Engineer: What surface does the binder cover on this target, a HIT domain-containing protein?

Analyst: An exposed strand edge, the largely hydrophobic helix face beside it, and nearby loops. Every structure and outcome here is a computed view of that interface, not a laboratory measurement.

Engineer: The target sequence is MSQKLYENDYFYIEKENALIPWVKIFTQKPYKELSDCDSVTQEVLLKAMLVVEETMRFYYNPKKINIAMFGNYIPHLHIHVMARFEEDSHFPESMWGIKQRESNLHLPSFDNFVTILHDKLRS

The starting 63-residue minibinder is MIIVKKTKIGDDEYMYTIYYVDDDGDYDFPIFEIQFYSDDEEEDLKNLAAAVAFAKRYVALLQ

The two are predicted to dock like this:
Amino acid sequence: MSQKLYENDYFYIEKENALIPWVKIFTQKPYKELSDCDSVTQEVLLKAMLVVEETMRFYYNPKKINIAMFGNYIPHLHIHVMARFEEDSHFPESMWGIKQRESNLHLPSFDNFVTILHDKLRS
Amino acid sequence: MIIVKKTKIGDDEYMYTIYYVDDDGDYDFPIFEIQFYSDDEEEDLKNLAAAVAFAKRYVALLQ
Repeated sequence: MSQKLYENDYFYIEKENALIPWVKIFTQKPYKELSDCDSVTQEVLLKAMLVVEETMRFYYNPKKINIAMFGNYIPHLHIHVMARFEEDSHFPESMWGIKQRESNLHLPSFDNFVTILHDKLRS
Repeated sequence: MIIVKKTKIGDDEYMYTIYYVDDDGDYDFPIFEIQFYSDDEEEDLKNLAAAVAFAKRYVALLQ
């Protein structure tokens, strides 16, 4: 039930429903694997990843950004970008690892993050 | 430094994890991580090569 936060001819971005800031960047074409993806789409994807990471660092000031790419759950190439905090539910484990605690996060508005992200992606 | 780990997760199924870590060799906080699963060794090598190249390109953008 995710809605697209941003899209262009090459990719679209969806929010992951989680307590940490977490988005997924999907290629518009349903490539199954990175090895299937053309070089132009890869270059656009790399730049989008950088913008998302930099915007998250600026807006949320997280302890770390995790970037992950998986292909076996959804056969459609996508990249996870996650802002991680020492107080999040899984730190220092990945979000797919063993839960360490109940999340204790007080974060600024996600809607404002999206507004800033849109401005930076359009630049 | 790019590090690749291969983990068997089932019959003919593997998970590859590609990290970029700082020069200390400290894995506590990888800068970038890609995981993918494969059930075909020939496709594994192709996908791994693509993933490593992609990781190197991204790290270059981070400076």

How do they meet?

Analyst: The binder's third strand pairs with the target's backbone at Ile67 and Met69. The binder's helix lays Phe54 and Tyr58 against target Leu46 and Met49, while a binder loop brings Phe29 to target Lys64 and Phe91. This design is the first incumbent, the best so far, which each step edits and is compared with.

Engineer: The first step is A50I+F54A. How does it fare?

Analyst: It is predicted to bind far worse, with no reliable pose. Binder Phe54 fills a hydrophobic patch that includes target Leu34, Leu46 and Met49. Alanine probably leaves a cavity there, while isoleucine at 50 may crowd target Leu34 and Ser35.

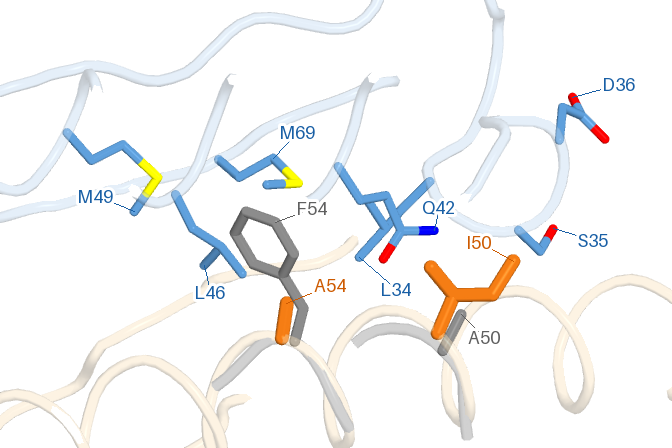
A50I+F54A overlaid on the incumbent's pose near target Leu34, Ser35 and Met49, with old side chains gray, new ones orange and target residues blue. Each close-up shows one of several predicted models, with close polar atoms joined by dashes; the discussion ignores those that don't recur across predictions.

Engineer: What about F29L+F32M?

Analyst: That pair is predicted to improve binding and becomes the incumbent. Binder Leu29 keeps target Lys64 and Phe91 and adds Arg84 and Pro92, so leucine may fit this recess better than a ring. On the strand, Met32 keeps target Ile67 but loses Met49. The loop is the likelier source of the gain, though neither edit is isolated.

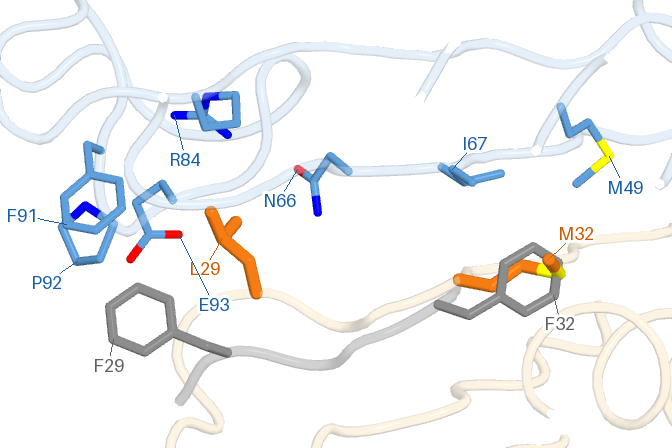
F29L+F32M with target Ile67, Arg84, Phe91 and Pro92.

Engineer: And D26Q+I31Y+E33Y+A51I?

Analyst: The variant is predicted to bind worse. Binder Tyr31 hydrogen-bonds to target Glu53, Tyr33 reaches target Asn66, Ala68 and Ser94, and Ile51 rests on target Leu34. But backbone bonds go, from binder 31 to target Ile67 and from binder 33 to target Met69. Gln26 makes no lasting contact, and binder Asp22 loses its salt bridge to target Lys64. The new side-chain contacts apparently cannot repay those losses.

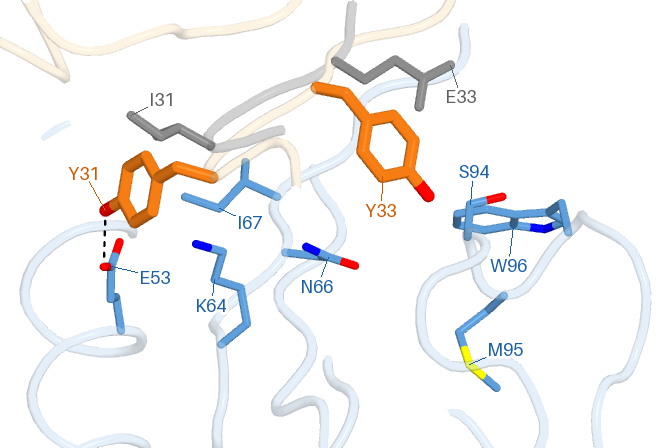
I31Y and E33Y near target Glu53, Asn66, Ile67 and Ser94.

Engineer: How does L29F+I34E do?

Analyst: It is predicted to impair binding severely, leaving the placement uncertain. Phe29 is compatible with a pose in the starting design, so suspicion falls more on Glu34, which puts a charge where binder Ile34 lies against hydrophobic target Met69.

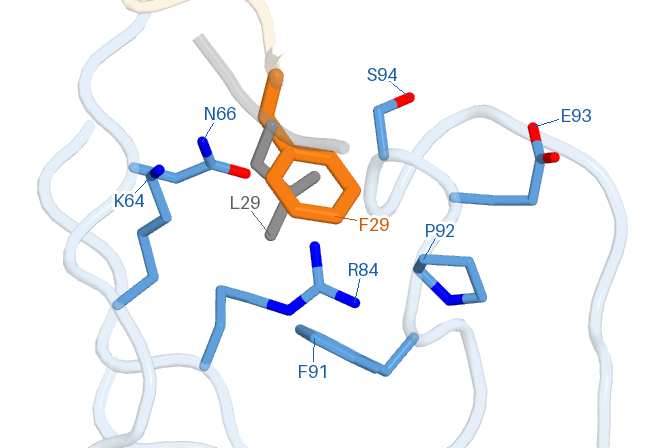
L29F overlaid on the incumbent's pose near target Lys64, Arg84 and Phe91.

Engineer: Suppose the edits are I31L+Y58G.

Analyst: Then the design is predicted to bind much worse, and no dependable complex forms. Glycine removes the binder ring covering target Leu46, Met49, Leu50 and Ile67, and tends to destabilize helices. Leucine also favors strands less than isoleucine does, which could disturb the pairing at 31.

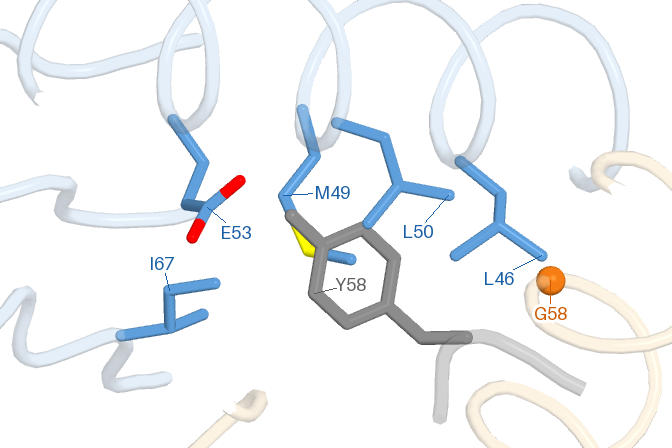
Y58G beside target Leu46, Met49, Leu50 and Glu53.

Engineer: What comes of Y37Q+A50I?

Analyst: Together they are predicted to impair binding greatly, with no settled pose. Binder Tyr37 leans on target Asn72, and glutamine offers less flat surface. A50I again puts bulk close to target Leu34 and Ser35. Either could be responsible.

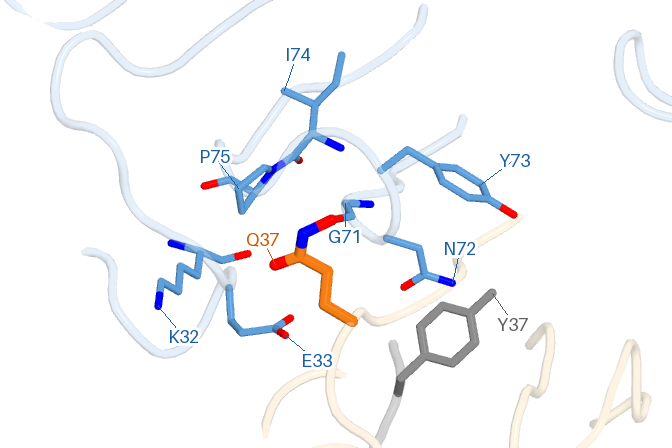
Y37Q near target Gly71, Asn72 and Tyr73.

Engineer: And M32I+R57Y?

Analyst: This version is predicted to bind far worse and cannot be placed with confidence. Binder Met32 touches target Ile67, and binder Arg57 lies along target Leu46. Both flexible side chains give way to stiffer shapes that may fit poorly, and tyrosine gives up a positive charge near target Glu43.

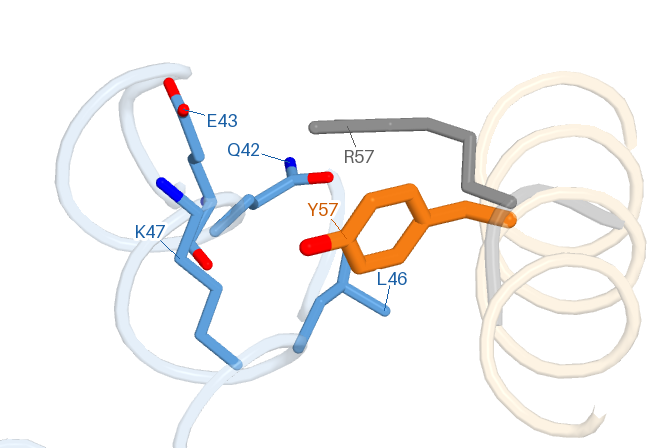
R57Y overlaid on the incumbent's pose near target Gln42, Glu43 and Leu46.

Engineer: What does L29E+Y58F do?

Analyst: It is predicted to impair binding sharply, and the pose becomes unreliable. Glutamate puts a charge where binder Leu29 nestles against target Phe91 and Pro92. Phe58 keeps the ring but lacks the hydroxyl that lets tyrosine hydrogen-bond to target Glu53 and the Met49 backbone. This step cannot separate those costs.

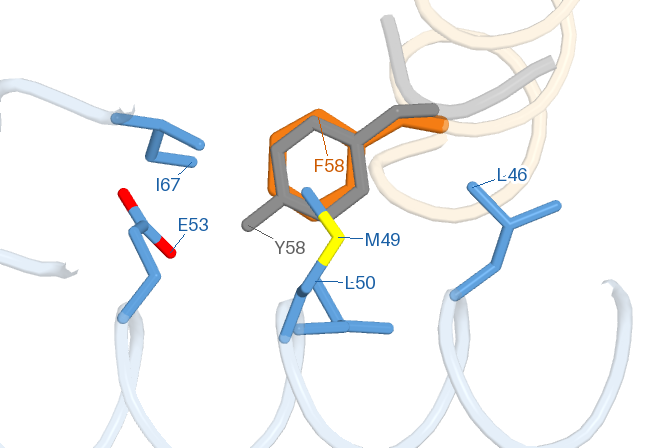
Y58F near target Met49, Leu50 and Glu53.

Engineer: How about P30V+Y58R?

Analyst: That design is predicted to bind much worse, without a credible pose. Arginine brings charge to the mostly hydrophobic patch under binder Tyr58. Replacing binder Pro30 may also loosen the loop whose backbone hydrogen-bonds to target Asn66.

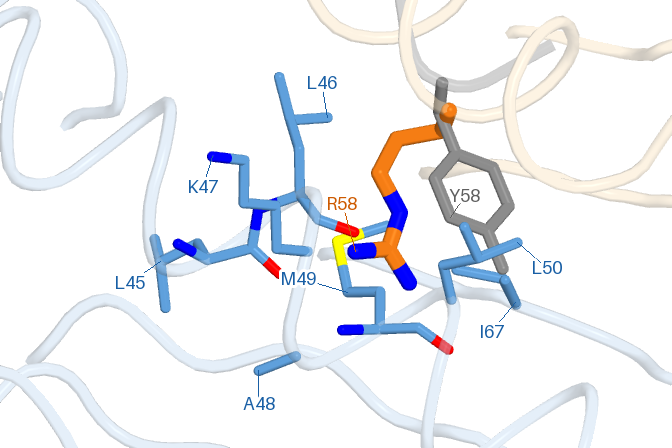
Y58R overlaid on the incumbent's pose near target Leu46, Met49 and Leu50.

Engineer: Take Y58F+L62K.

Analyst: It is predicted to bind worse, though a pose survives. Binder Phe58 keeps the tyrosine's packing but loses its hydrogen bonds. Where binder Leu62 only grazes the target, Lys62 forms a salt bridge with target Glu53, yet sits near the like charge of target Arg57. The exchange seems not to pay here.

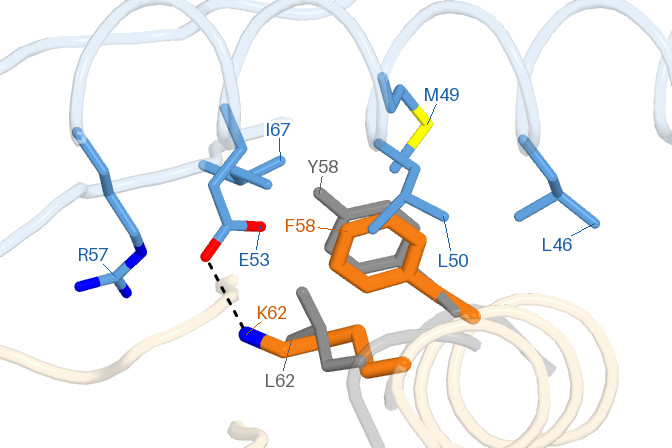
Y58F+L62K with target Met49, Glu53 and Arg57.

Engineer: And L29I+P30D+N47F+Y58F?

Analyst: The set is predicted to impair binding heavily, with no trustworthy placement. It alters the binder loop that meets target Asn66 and Phe91, removes binder Asn47's hydrogen bond to target Ser35, and drops the hydroxyl at 58. No single edit can be blamed.

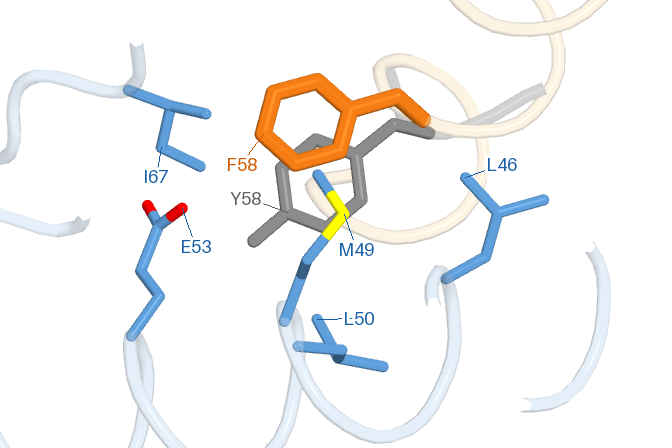
Y58F overlaid on the incumbent's pose near target Leu46, Met49 and Glu53.

Engineer: What happens with F36A+F54L?

Analyst: The result is predicted to bind far worse, its position unresolved. Leucine is hydrophobic but may be too small to span target Leu34, Leu46 and Met69 as binder Phe54 does. Binder Phe36 hardly meets the target, so any cost of losing it may lie in the binder's own fold.

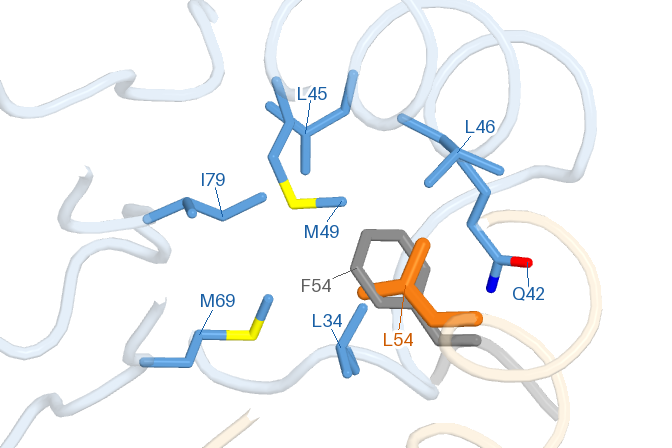
F54L among target Leu34, Leu46, Met49 and Met69.

Engineer: What about Q35R+A51S+Y58F+L62R?

Analyst: This combination is predicted to bind better and is the new incumbent. Binder Arg35 keeps the backbone bonds to target Met69 and Gly71, and Ser51 still only brushes target Leu34. Binder Phe58 keeps its packing, Arg62 forms a salt bridge with target Glu53, and binder Asn47 gains contacts with target Glu33 and the Leu34 backbone. So the hydroxyl at 58 is dispensable here. Still, Arg62 has the same partners as Lys62 in the Y58F+L62K variant, so the contacts do not fully explain the gain.

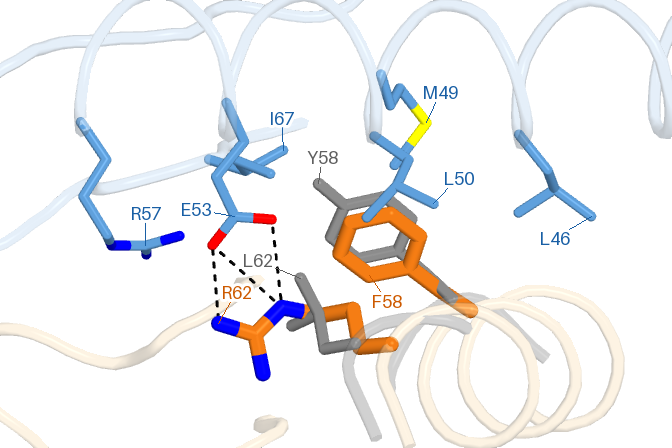
Y58F+L62R with target Leu50, Glu53 and Arg57.

Engineer: How does F54W+L61F fare?

Analyst: It is predicted to impair binding drastically, leaving no convincing pose. Binder Phe54 is already closely surrounded, and binder Leu61 lies on target Leu46, Lys47 and Leu50. Enlarging both may push the helices apart.

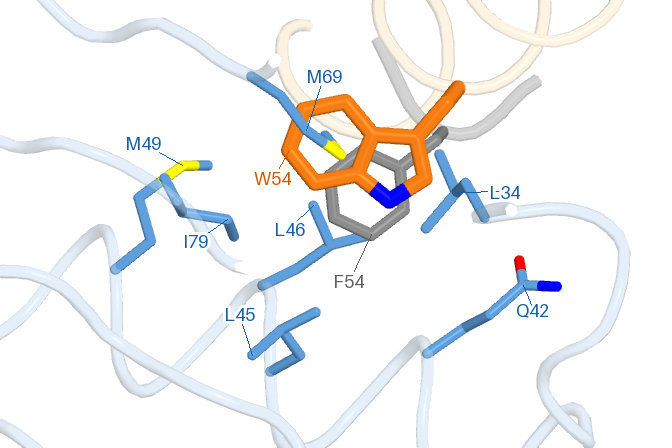
F54W among target Leu34, Leu45, Leu46 and Met49.

Engineer: And N47W+A50L?

Analyst: This design is predicted to bind far worse, with its placement in doubt. Binder Asn47 hydrogen-bonds to the backbone of target Leu34 and Ser35, and binder Ala50 sits against the same residues. Large hydrophobic replacements probably crowd that spot and forfeit those bonds.

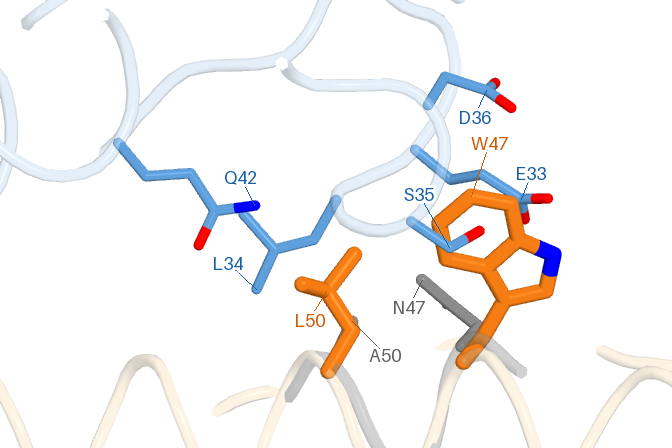
N47W+A50L overlaid on the incumbent's pose near target Glu33, Leu34 and Ser35.

Engineer: What of E33D+F54Y?

Analyst: Those edits are predicted to impair binding greatly, and no pose is well supported. Tyrosine may bury a hydroxyl in the hydrophobic patch around binder 54. Aspartate suits strands poorly, and binder Glu33 pairs with the backbone of target Ile67 and Met69 while resting on Phe70.

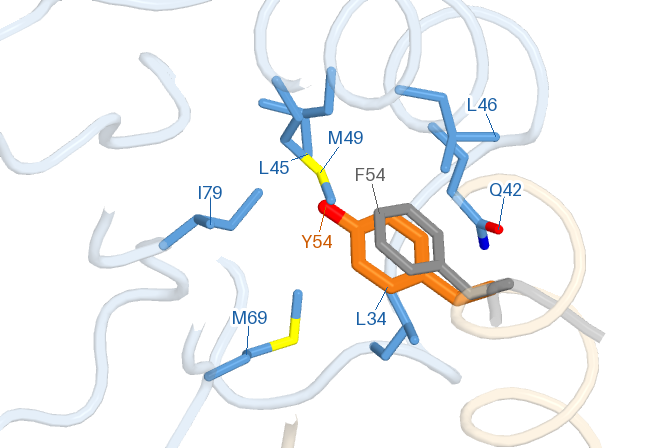
F54Y overlaid on the incumbent's pose near target Leu34, Met49 and Met69.

Engineer: Consider L29F+R62K.

Analyst: It is predicted to bind far worse, despite retaining a pose. Binder Phe29 loses target Arg84, and binder Arg35 loses its backbone bond to target Gly71, while Lys62 keeps the salt bridge to target Glu53. This fits a preference for leucine at 29, but such modest changes hardly explain so large a drop.

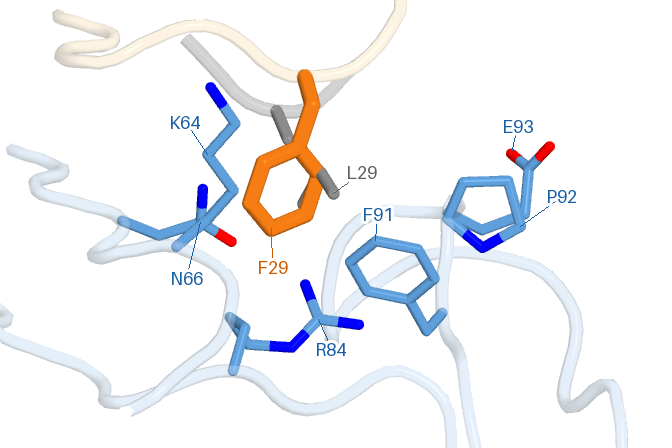
L29F near target Lys64, Arg84, Phe91 and Pro92.

Engineer: And M32F+A53D?

Analyst: The pair is predicted to improve binding and takes over as incumbent. Where binder Met32 touches only target Ile67, the restored phenylalanine also reaches Met49 and Met69. Binder 53 makes no lasting target contact as alanine or aspartate, so the ring is the likelier contributor, although it is not isolated.

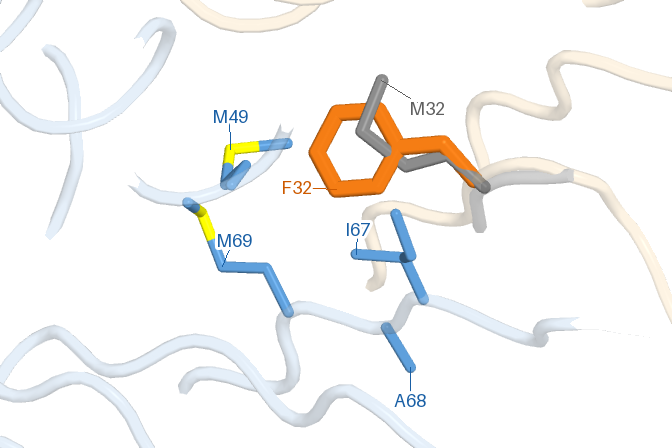
M32F against target Met49, Ile67 and Met69.

Engineer: Which design is best overall?

Analyst: That one, carrying F29L+Q35R+A51S+A53D+Y58F+L62R relative to the start. It is predicted to bind far better than the starting design, with a confidently modelled interface. Its sequence is MIIVKKTKIGDDEYMYTIYYVDDDGDYDLPIFEIRFYSDDEEEDLKNLAASVDFAKRFVALRQ

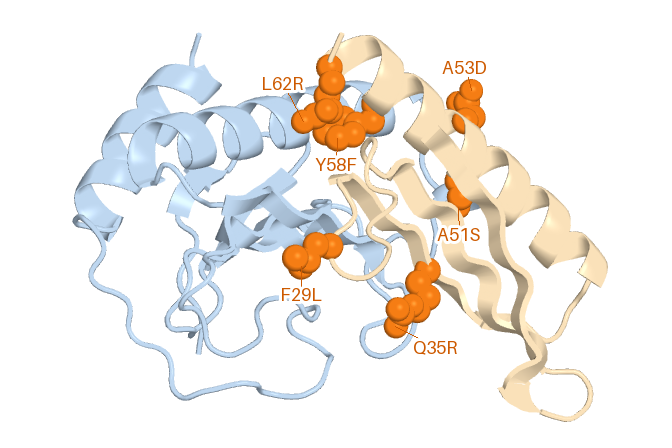
The whole final complex, with the target pale blue, the binder pale orange and side chains that differ from the start as orange spheres.

Engineer: So what does this target want from a binder?

Analyst: The predictions favor a binder strand whose residues 31, 33 and 35 pair with the backbone of target Ile67, Met69 and Gly71. Beside it, they favor hydrophobic side chains over target Leu46, Met49, Ile67 and Met69: phenylalanine at binder 32 and 54, isoleucine at 34, an aromatic ring at 58 and leucine at 61. Around the rim, they favor binder Leu29 against target Phe91 and Pro92, Asn47 and a small Ala50 by target Leu34 and Ser35, and Arg62 facing target Glu53.

Every step combines edits, so the warnings are inferences. The predictions argue against replacing Phe54 with anything smaller, larger or more polar, adding bulk at binder 47 or 50, putting charge at 29, 34 or 58, and trading strand pairing for extra side-chain contacts.